# Designing a nanobody against glutamine--fructose-6-phosphate aminotransferase

The target is glutamine--fructose-6-phosphate aminotransferase from Bacilli, possibly just one domain of the enzyme. Its site combines charged helical surfaces with neighboring loops and a strand.

Target sequence: MQWLQQKPTQHIAVLAILASVAAELNGQSLDFDLVKELGIVANAMEALVDQKDEMEQIARDFFTVTRNAFFIGRGLDYYVCLEGSLKLKEISYIQAEGFAGGELKHGTIALIEEGTPVIALATQEHVNLSIRGNVKEVVARGANPCVISLKGLEDEGDRFVLPAVHPALAPLASVVPLQLIAYYAALHRGCDVDKPRNLAKSVTVE

Starting nanobody: QVQLVESGGGLVQVGGSLRLSCVVSGSIPSEYVMGWYRQAPGKRREMVADILINDRIDYAGSVKGRFTISRDNAKKTSYLQMNNVKPEDTGVYYCRLNTGFPYWGQGTQVTVSS

Backbone model:
Amino acid sequence: MQWLQQKPTQHIAVLAILASVAAELNGQSLDFDLVKELGIVANAMEALVDQKDEMEQIARDFFTVTRNAFFIGRGLDYYVCLEGSLKLKEISYIQAEGFAGGELKHGTIALIEEGTPVIALATQEHVNLSIRGNVKEVVARGANPCVISLKGLEDEGDRFVLPAVHPALAPLASVVPLQLIAYYAALHRGCDVDKPRNLAKSVTVE
Amino acid sequence: QVQLVESGGGLVQVGGSLRLSCVVSGSIPSEYVMGWYRQAPGKRREMVADILINDRIDYAGSVKGRFTISRDNAKKTSYLQMNNVKPEDTGVYYCRLNTGFPYWGQGTQVTVSS
């Protein structure tokens, strides 16, 4: 927990996510009480931190031996996927890439091998069927899926369900599990989570 | 195809000792995590011990100091030495091999009697 709050890279990541949420809201009038909904998100974030043992088990299940991982999301979930994949790459040195679900059709799906972990975020109702279809596509290629969904959008078999928050603010909640998973993945692989190596060195995959 | 076969389960008295073995057959990659999980009646399966790819060993808090995991790479065998067993250690013990995909054994029953 201190790791999430104390490191400069975490502050930059939080700012980048907030900028992404603000950009998505910029073309809309707010039809909800932002102060109230931020309070709900803060409570959800606290509850998610209390579930750190579950995040550690996810890291054990998906990220202890893999060299590659993929994160997929649509809409606002795409930005969280970019952040989650970058964090995993930075501190655990896994070749992690984030994609919009629609990008799976070209060369990207050919990179899926038997057992490749794929985290999918499903927090946006308007694209929920689309992201669920993308999960089925990668599973058909042999991927090991880890679906993280928002309460109210969950399906049977989802690995983890986030507490209910306003969908426009879902990135603030969903980023917490991804940062914890990256932390535990790095810890399990013997990486120094407090002193990451030079990023250019850490992303060489060949 | 990878197969895991557990052995060594059975009845053990409180405070006693038991040694579980898991033999892996088939072709496995050079990097993997070998571990043991257990499931008590009515409870979820829980991690007991893992040997990670960097040879770090993780134990569940409930077994630390009492259980020891080890492996023999030449025999493709994992061992769980259970000492000073307690009634809460009763359950089905599963060997787990994680190569990027989790493989499970069929489980071996351990019953701790008073």
């Amino acid at each position: 927990m201190q790791w999430l709050q104390q490191k400069p890279t975490q502050h930059i990541a939080v700012l980048a996510i907030l900028a992404s949420v603000a950009a998505e809201l910029n073309g809309q009038s707010l039809d909800f009480d932002l102060v109230k909904e931020l309070g709900i998100v803060a409570n959800a974030m606290e509850a998610l931190v209390d579930q750190k043992d579950e995040m550690e088990q996810i890291a054990r299940d998906f990220f202890t031996v893999t060299r590659n991982a993929f994160f997929i999301g649509r809409g606002l979930d795409y930005y969280v996927c970019l952040e989650g994949s970058l964090k995993l790459k930075e501190i655990s040195y896994i070749q992690a890439e984030g994609f919009a679900g629609g990008e799976l059709k070209h060369g990207t799906i050919a990179l899926i091998e038997e057992g490749t972990p794929v985290i999918a975020l499903a927090t946006q109702e308007h694209v929920n069927l689309s992201i669920r279809g993308n999960v089925k596509e990668v599973v058909a290629r042999g991927a090991n899926p880890c679906v993280i969904s928002l309460k109210g959008l969950e399906d049977e078999g989802d690995r983890f369900v986030l507490p209910a928050v306003h969908p426009a603010l879902a990135p603030l909640a969903s980023v917490v599990p991804l940062q914890l998973i990256a932390y535990y993945a790095a810890l399990h692989r013997g990486c120094d989570v407090d002193k990451p190596r030079n990023l250019a060195k850490s992303v060489t995959v060949e | 195809q990878v197969q895991l076969v557990e052995s060594g389960g059975g009845l053990v008295q409180v405070g006693g000792s038991l040694r579980l073995s898991c033999v892996v057959s088939g072709s496995i990659p050079s990097e993997y995590v070998m571990g043991w999980y257990r499931q008590a009646p009515g409870k979820r399966r829980e991690m007991v011990a893992d040997i990670l790819i960097n040879d770090r060993i993780d134990y569940a808090g409930s077994v630390k100091g009492r259980f020891t995991i080890s492996r023999d790479n030449a025999k493709k065998t994992s061992y769980l030495q259970m000492n000073n067993v307690k009634p809460e250690d009763t359950g089905v013990y599963y060997c787990r091999l994680n190569t990027g995909f989790p493989y499970w054994g069929q489980g071996t029953q351990v019953t701790v009697s008073s």

All structures and binding effects here come from computation rather than experiment. Numbering is sequential along each chain, not by an antibody scheme. Each trial mutates the best nanobody so far, the incumbent, and is compared with it.

## Ile53→Leu + Thr99→Ile

What follows from placing leucine in CDR2 and isoleucine in CDR3? The predicted effect is neutral, so the starting design stays. Leu53 rests against target Val65, which Ile53 only grazed, while position 99 remains marginal. The binder's Phe101 also settles against target Asn144, but the added packing brings no clear gain.

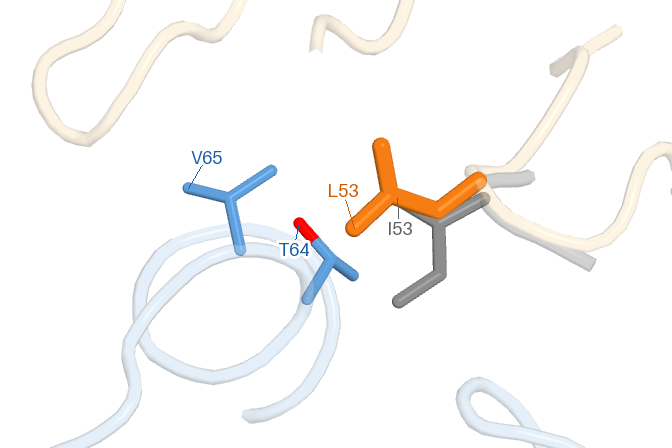
Ile53→Leu beside target Thr64 and Val65, with the old side chain gray, the new one orange and target residues blue. Here and below, any dashes link polar atoms that lie close in one sampled model; the text follows the consensus of the predictions, so the two can differ.

## Leu52→Pro + Arg96→Gly

How do proline in CDR2 and glycine in CDR3 fare? The predicted effect is strongly negative, with no reliable binding mode. Leu52 lay against target His188, and Arg96 formed a salt bridge with target Asp61. Glycine cannot supply that charge, and proline may distort the loop.

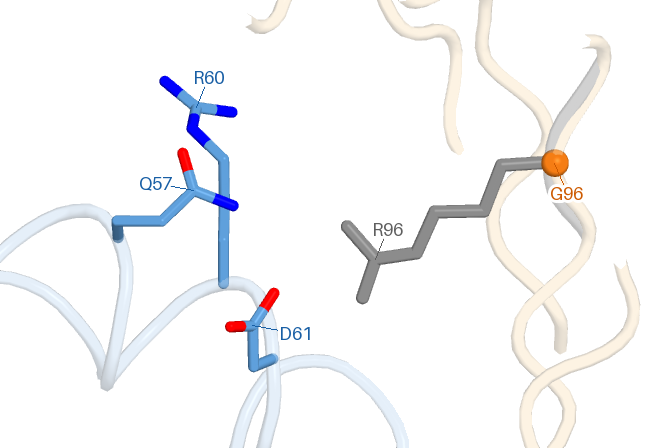
Arg96→Gly, laid onto the incumbent's pose, with target Gln57, Arg60 and Asp61.

## Glu31→Tyr + Val33→Asn + Leu52→Thr

What if two CDR1 positions change along with one in CDR2? The predicted effect is very negative, and the nanobody's placement becomes uncertain. Tyrosine lacks the charge that paired Glu31 with target Arg67. Polar side chains also replace Val33, near target Val65, and Leu52, against target His188. Any of these could contribute.

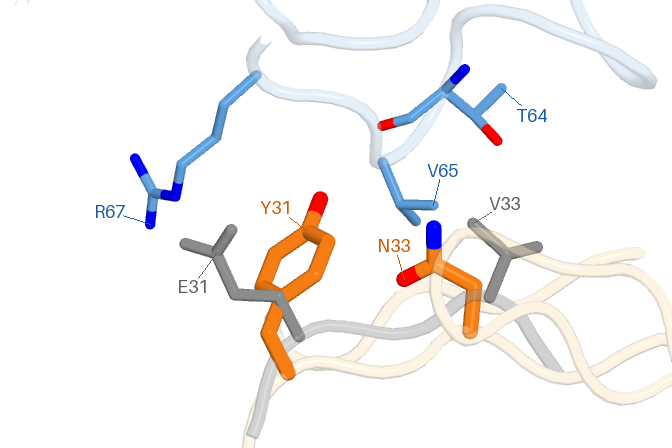
Glu31→Tyr + Val33→Asn, laid onto the incumbent's pose, with target Thr64, Val65 and Arg67.

## Leu52→Phe + Asn54→Gln + Asp58→Tyr

What do three larger CDR2 side chains do? Their predicted effect is sharply negative, leaving no trustworthy pose. Leu52 and, more loosely, Asn54 bordered target His188, where extra bulk may not fit. Tyrosine removes Asp58's proximity to the like-charged target Glu56, but also its salt bridge with target Arg60.

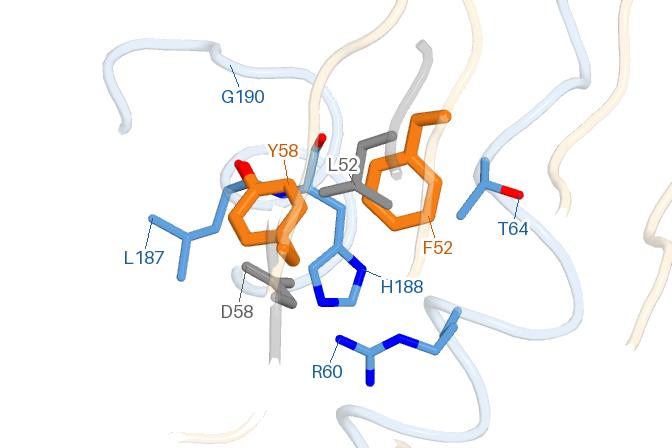
Asp58→Tyr + Leu52→Phe with target Arg60, Thr64, Leu187 and His188.

## Glu31→Gln + Gly100→Trp + Phe101→Asn

How does the design respond to a CDR1 amide and a reshaped CDR3? The predicted effect is negative, without a dependable pose. Glutamine gives up Glu31's charge pairing with target Arg67. Gly100 and Phe101 both skimmed target Gly115, and moving the aromatic bulk one position earlier may crowd that loop.

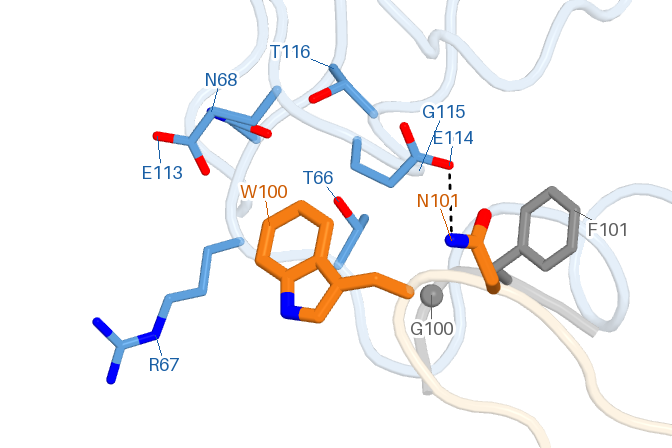
Gly100→Trp + Phe101→Asn with target Arg67, Glu114 and Gly115.

## Asn54→Ser + Asp58→Trp

What comes of shrinking one CDR2 residue and enlarging another? A large negative effect is predicted, and no convincing complex forms. Asn54 only brushed target residues His188 to Gly190. Asp58 had a salt bridge with target Arg60, so its loss is the likelier cause, though the mutations are not separated.

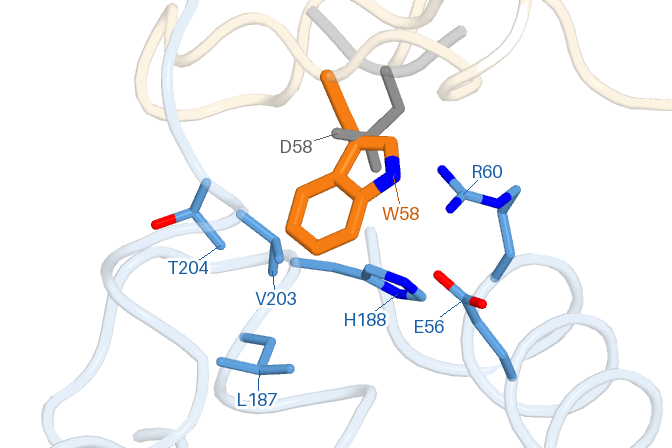
Asp58→Trp with target Glu56, Arg60, Leu187 and His188.

## Asp50→His + Asp58→Gly

What happens when two CDR2 aspartates are replaced together? The predicted effect is strongly negative, with the binding mode unresolved. Both formed salt bridges with target Arg60. Arginine's broad, positive tip can engage two carboxylates at once, and neither histidine nor glycine offers one.

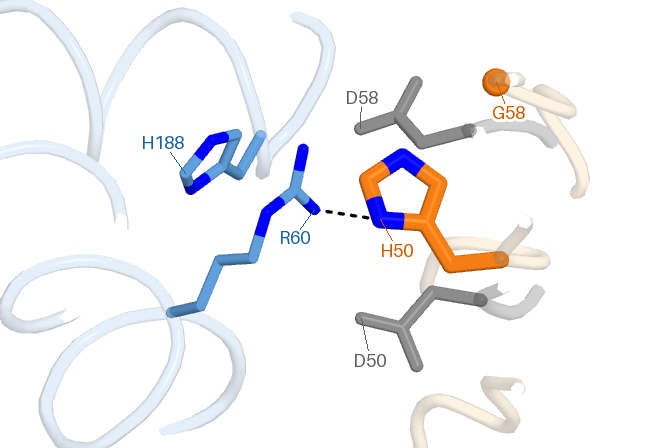
Asp58→Gly + Asp50→His with target Arg60 and His188.

## Asn98→Thr + Thr99→Ala + Phe101→Leu

Where does rewriting three CDR3 residues lead? The predicted effect is positive, and this variant becomes the incumbent. Thr98 loses Asn98's hydrogen bond to target Thr64, and Ala99 still only skims target Val65. However, Leu101 nestles against target Glu114, Gly115 and Asn144, where phenylalanine made little contact, and the binder's Gly100 backbone gains a hydrogen bond to Asn144. The loop seems better seated, though no single mutation can claim the credit.

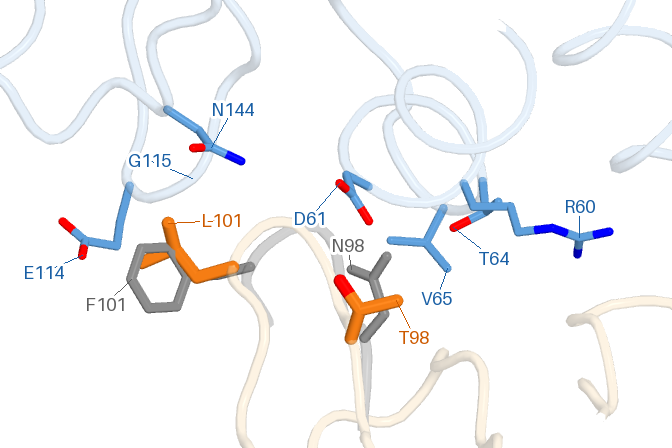
Asn98→Thr + Phe101→Leu with target Asp61, Thr64, Glu114, Gly115 and Asn144.

## Asp58→Leu + Leu101→Val

How do leucine in CDR2 and valine in CDR3 compare with the incumbent? The predicted effect is heavily negative, with no credible pose. Leucine cannot keep Asp58's salt bridge to target Arg60. Valine, shorter than Leu101, may also fail to reach target Glu114, Gly115 and Asn144.

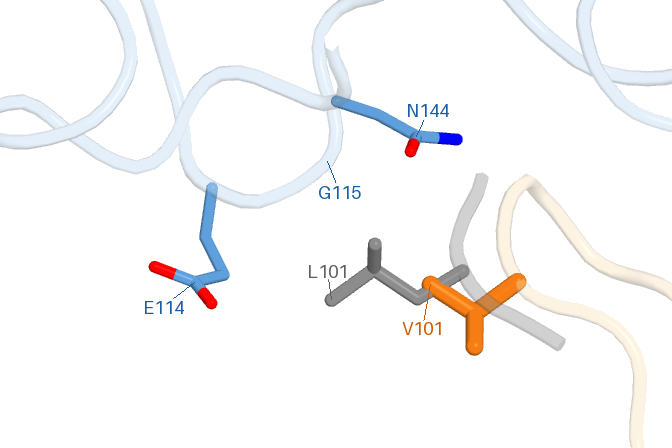
Leu101→Val with target Glu114, Gly115 and Asn144.

## Tyr32→Ile + Asp58→Gly

What about isoleucine in CDR1 with glycine in CDR2? The prediction shows a large negative effect and no settled placement. Tyr32 had little contact with the target, just grazing Val65, though it may support its own loop. Glycine at 58 again removes a charged partner of target Arg60.

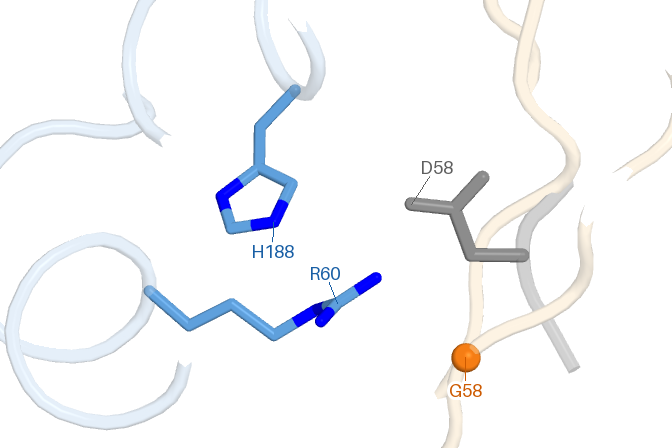
Asp58→Gly with target Arg60 and His188.

## Arg56→Lys + Thr98→Ile

What does swapping basic residues in CDR2 and branched ones in CDR3 do? The predicted effect is about nil, and the incumbent stays. Lys56 loses Arg56's hydrogen bond to the backbone of target Leu187, and the binder's Gly100 loses its bond to target Asn144. Ile98 presses against target Asp61, which threonine hardly met, perhaps offsetting those losses.

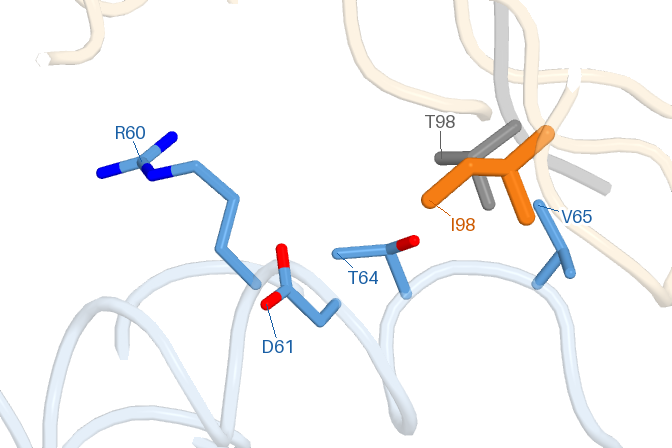
Thr98→Ile with target Arg60, Asp61, Thr64 and Val65.

## Asn54→Ser + Asp58→Thr

How do two small hydroxyl side chains perform in CDR2? Their predicted effect is negative. Ser54 gains a hydrogen bond to the backbone of target His188, and Thr58 forms one with target Arg60, but the salt bridge from 58 is gone. The binder's framework Tyr37 also stops leaning on target Gln57. A neutral hydrogen bond seems a poor substitute for charge here.

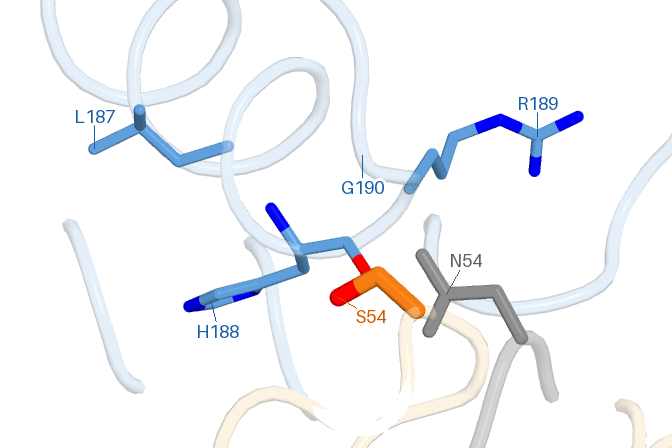
Asn54→Ser with target Leu187, His188, Arg189 and Gly190.

## Asp58→Leu + Gly100→Pro

What results from leucine in CDR2 and proline in CDR3? A negative effect is predicted. Leu58 lies against target His188 instead of pairing with target Arg60. Pro100 contacts target Val65 and Gly115, but Gly100's backbone hydrogen bond to target Asn144 disappears. The new packing apparently cannot repay the polar losses.

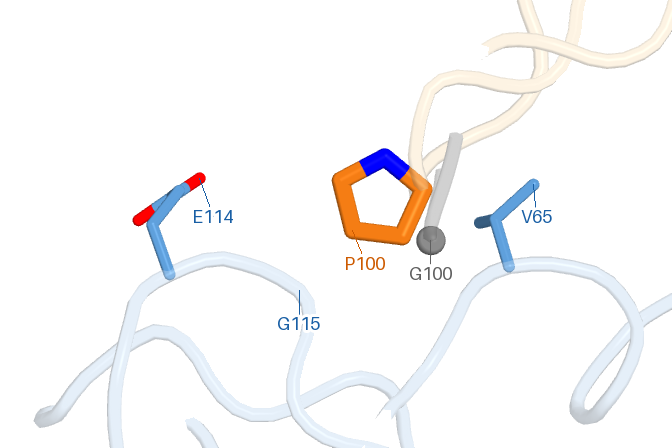
Gly100→Pro with target Val65, Glu114 and Gly115.

## Tyr32→Asn + Arg56→Leu + Ala99→Asn

What does one mutation in each CDR add up to? The predicted effect is negative. Positions 32 and 99 only brush target Val65, before and after. Leu56 cannot donate Arg56's hydrogen bond to the backbone of target Leu187. Lysine lost that bond too in a neutral trial, so the contacts do not fully explain this result.

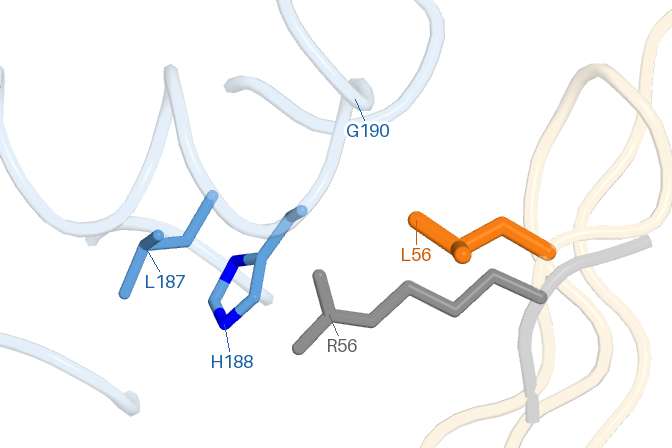
Arg56→Leu with target Leu187, His188 and Gly190.

## Ile53→Leu + Thr98→Asn

What happens when two residues seen earlier are combined? The predicted effect is positive, making this the new incumbent. Leu53 rests on target Val65, as Ile53 does in the preceding incumbent. Asn98 hydrogen-bonds to the backbone of target Arg60 and Asp61, which threonine merely approached, although the binder's Arg56 loses its bond to target Leu187. The amide's new bonds are a plausible but unisolated cause.

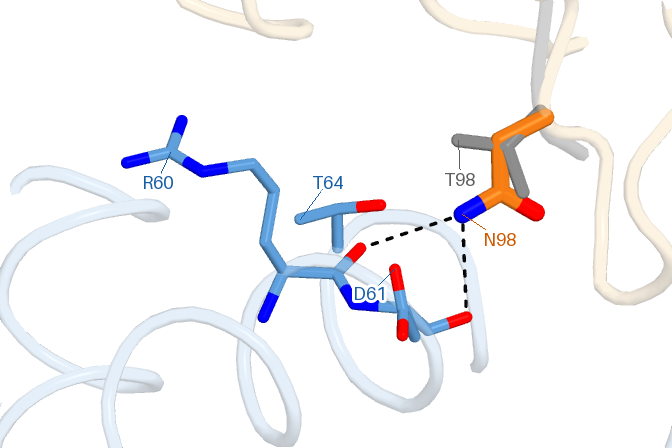
Thr98→Asn with target Arg60, Asp61 and Thr64.

## Arg96→Phe + Leu101→Phe

How do two phenylalanines fare in CDR3? The predicted effect is strongly negative, and no reliable pose emerges. Arg96 formed a salt bridge with target Asp61, while Leu101 lay against target Glu114, Gly115 and Asn144. The starting design accommodated Phe101, which points toward the lost charge at 96.

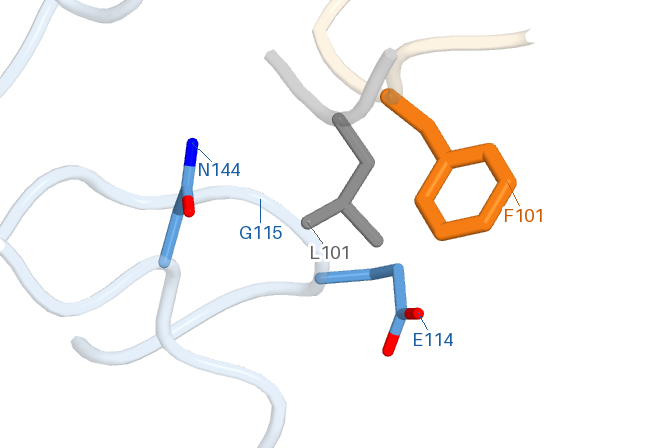
Leu101→Phe, laid onto the incumbent's pose, with target Glu114, Gly115 and Asn144.

## Tyr32→Arg + Asn98→Ile

What do arginine in CDR1 and isoleucine in CDR3 bring? The predicted effect comes out negative. Arg32, like tyrosine, only skims target Val65. Ile98 sits against that valine but forfeits Asn98's bonds to the backbone of target Arg60 and Asp61. The binder's Gly100 loses its bond to target Asn144, as in the earlier Ile98 variant, suggesting that isoleucine shifts the loop.

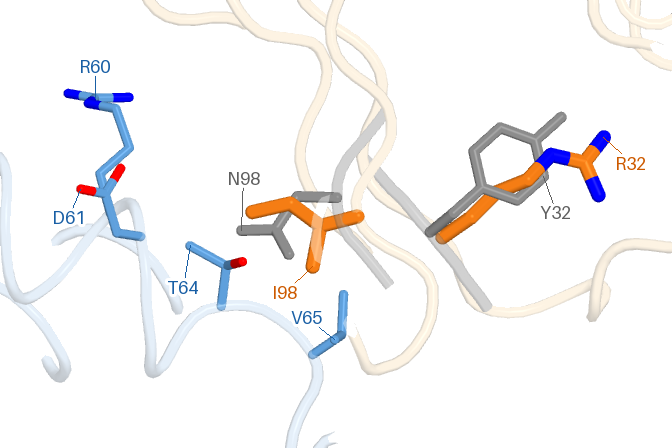
Asn98→Ile + Tyr32→Arg with target Arg60, Asp61, Thr64 and Val65.

## Leu101→Phe + Pro102→Val

What follows from changing these two CDR3 neighbors? The predicted effect is positive, and the variant takes over as incumbent. Phe101 keeps leucine's contacts with target Glu114, Gly115 and Asn144 and extends to Ala143. Val102 meets target Asp61, whereas proline had no lasting contact, and the binder's Arg96 gains a hydrogen bond to the backbone of target Arg60. Removing proline may free the loop to seat the ring, though the two changes remain entangled.

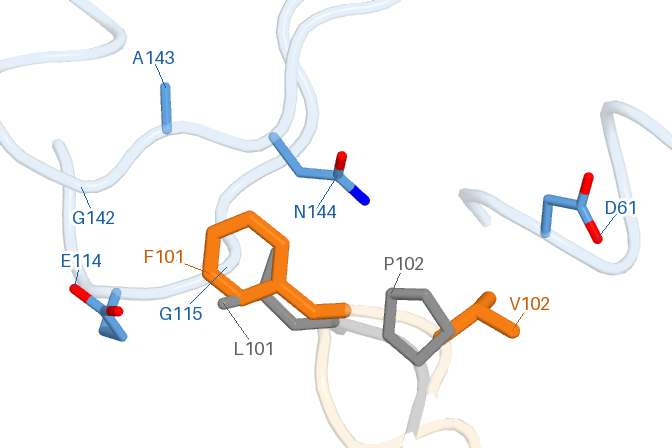
Leu101→Phe + Pro102→Val with target Asp61, Glu114, Gly115, Ala143 and Asn144.

## The resulting design

This incumbent is the best overall, with a confidently modelled interface and a large positive predicted effect relative to the start. Because positions 98 and 101 have reverted, its net mutations are Ile53→Leu + Thr99→Ala + Pro102→Val.

Final nanobody: QVQLVESGGGLVQVGGSLRLSCVVSGSIPSEYVMGWYRQAPGKRREMVADILLNDRIDYAGSVKGRFTISRDNAKKTSYLQMNNVKPEDTGVYYCRLNAGFVYWGQGTQVTVSS

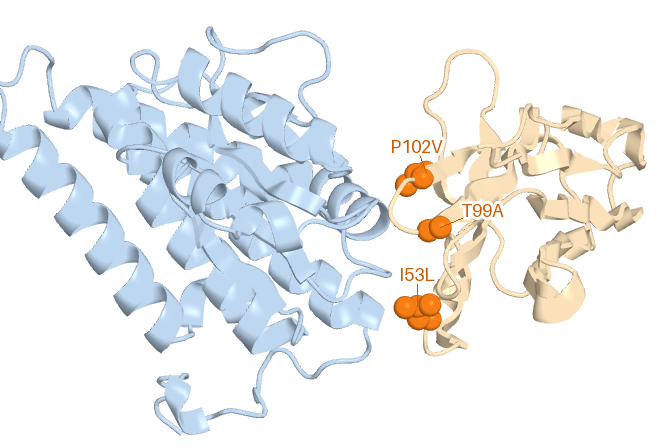
The final complex, with the target pale blue, the nanobody pale orange and side chains that differ from the start as orange spheres.

## What this target wants

The predictions favor matched charges: binder Asp50 and Asp58 for target Arg60, binder Arg96 for target Asp61, and binder Glu31 for target Arg67. Every variant that gives up one of these fares worse, although each also carries other mutations.

In CDR3, they favor an amide at 98 to bond with the target's Arg60 and Asp61 backbone and Thr64, and glycine at 100 bonding to target Asn144. Leucine or phenylalanine at 101 covers the target patch around Gly115, with phenylalanine doing best alongside Val102. Elsewhere, the binder's aliphatic Val33, Leu52 and Leu53 cover target Thr64, Val65 and His188, while its Tyr37 hydrogen-bonds to target Gln57.

The predictions argue against trading salt bridges for hydrophobic contact or neutral hydrogen bonds. Less firmly, they discourage replacing the binder's Tyr32, Leu52 or Gly100.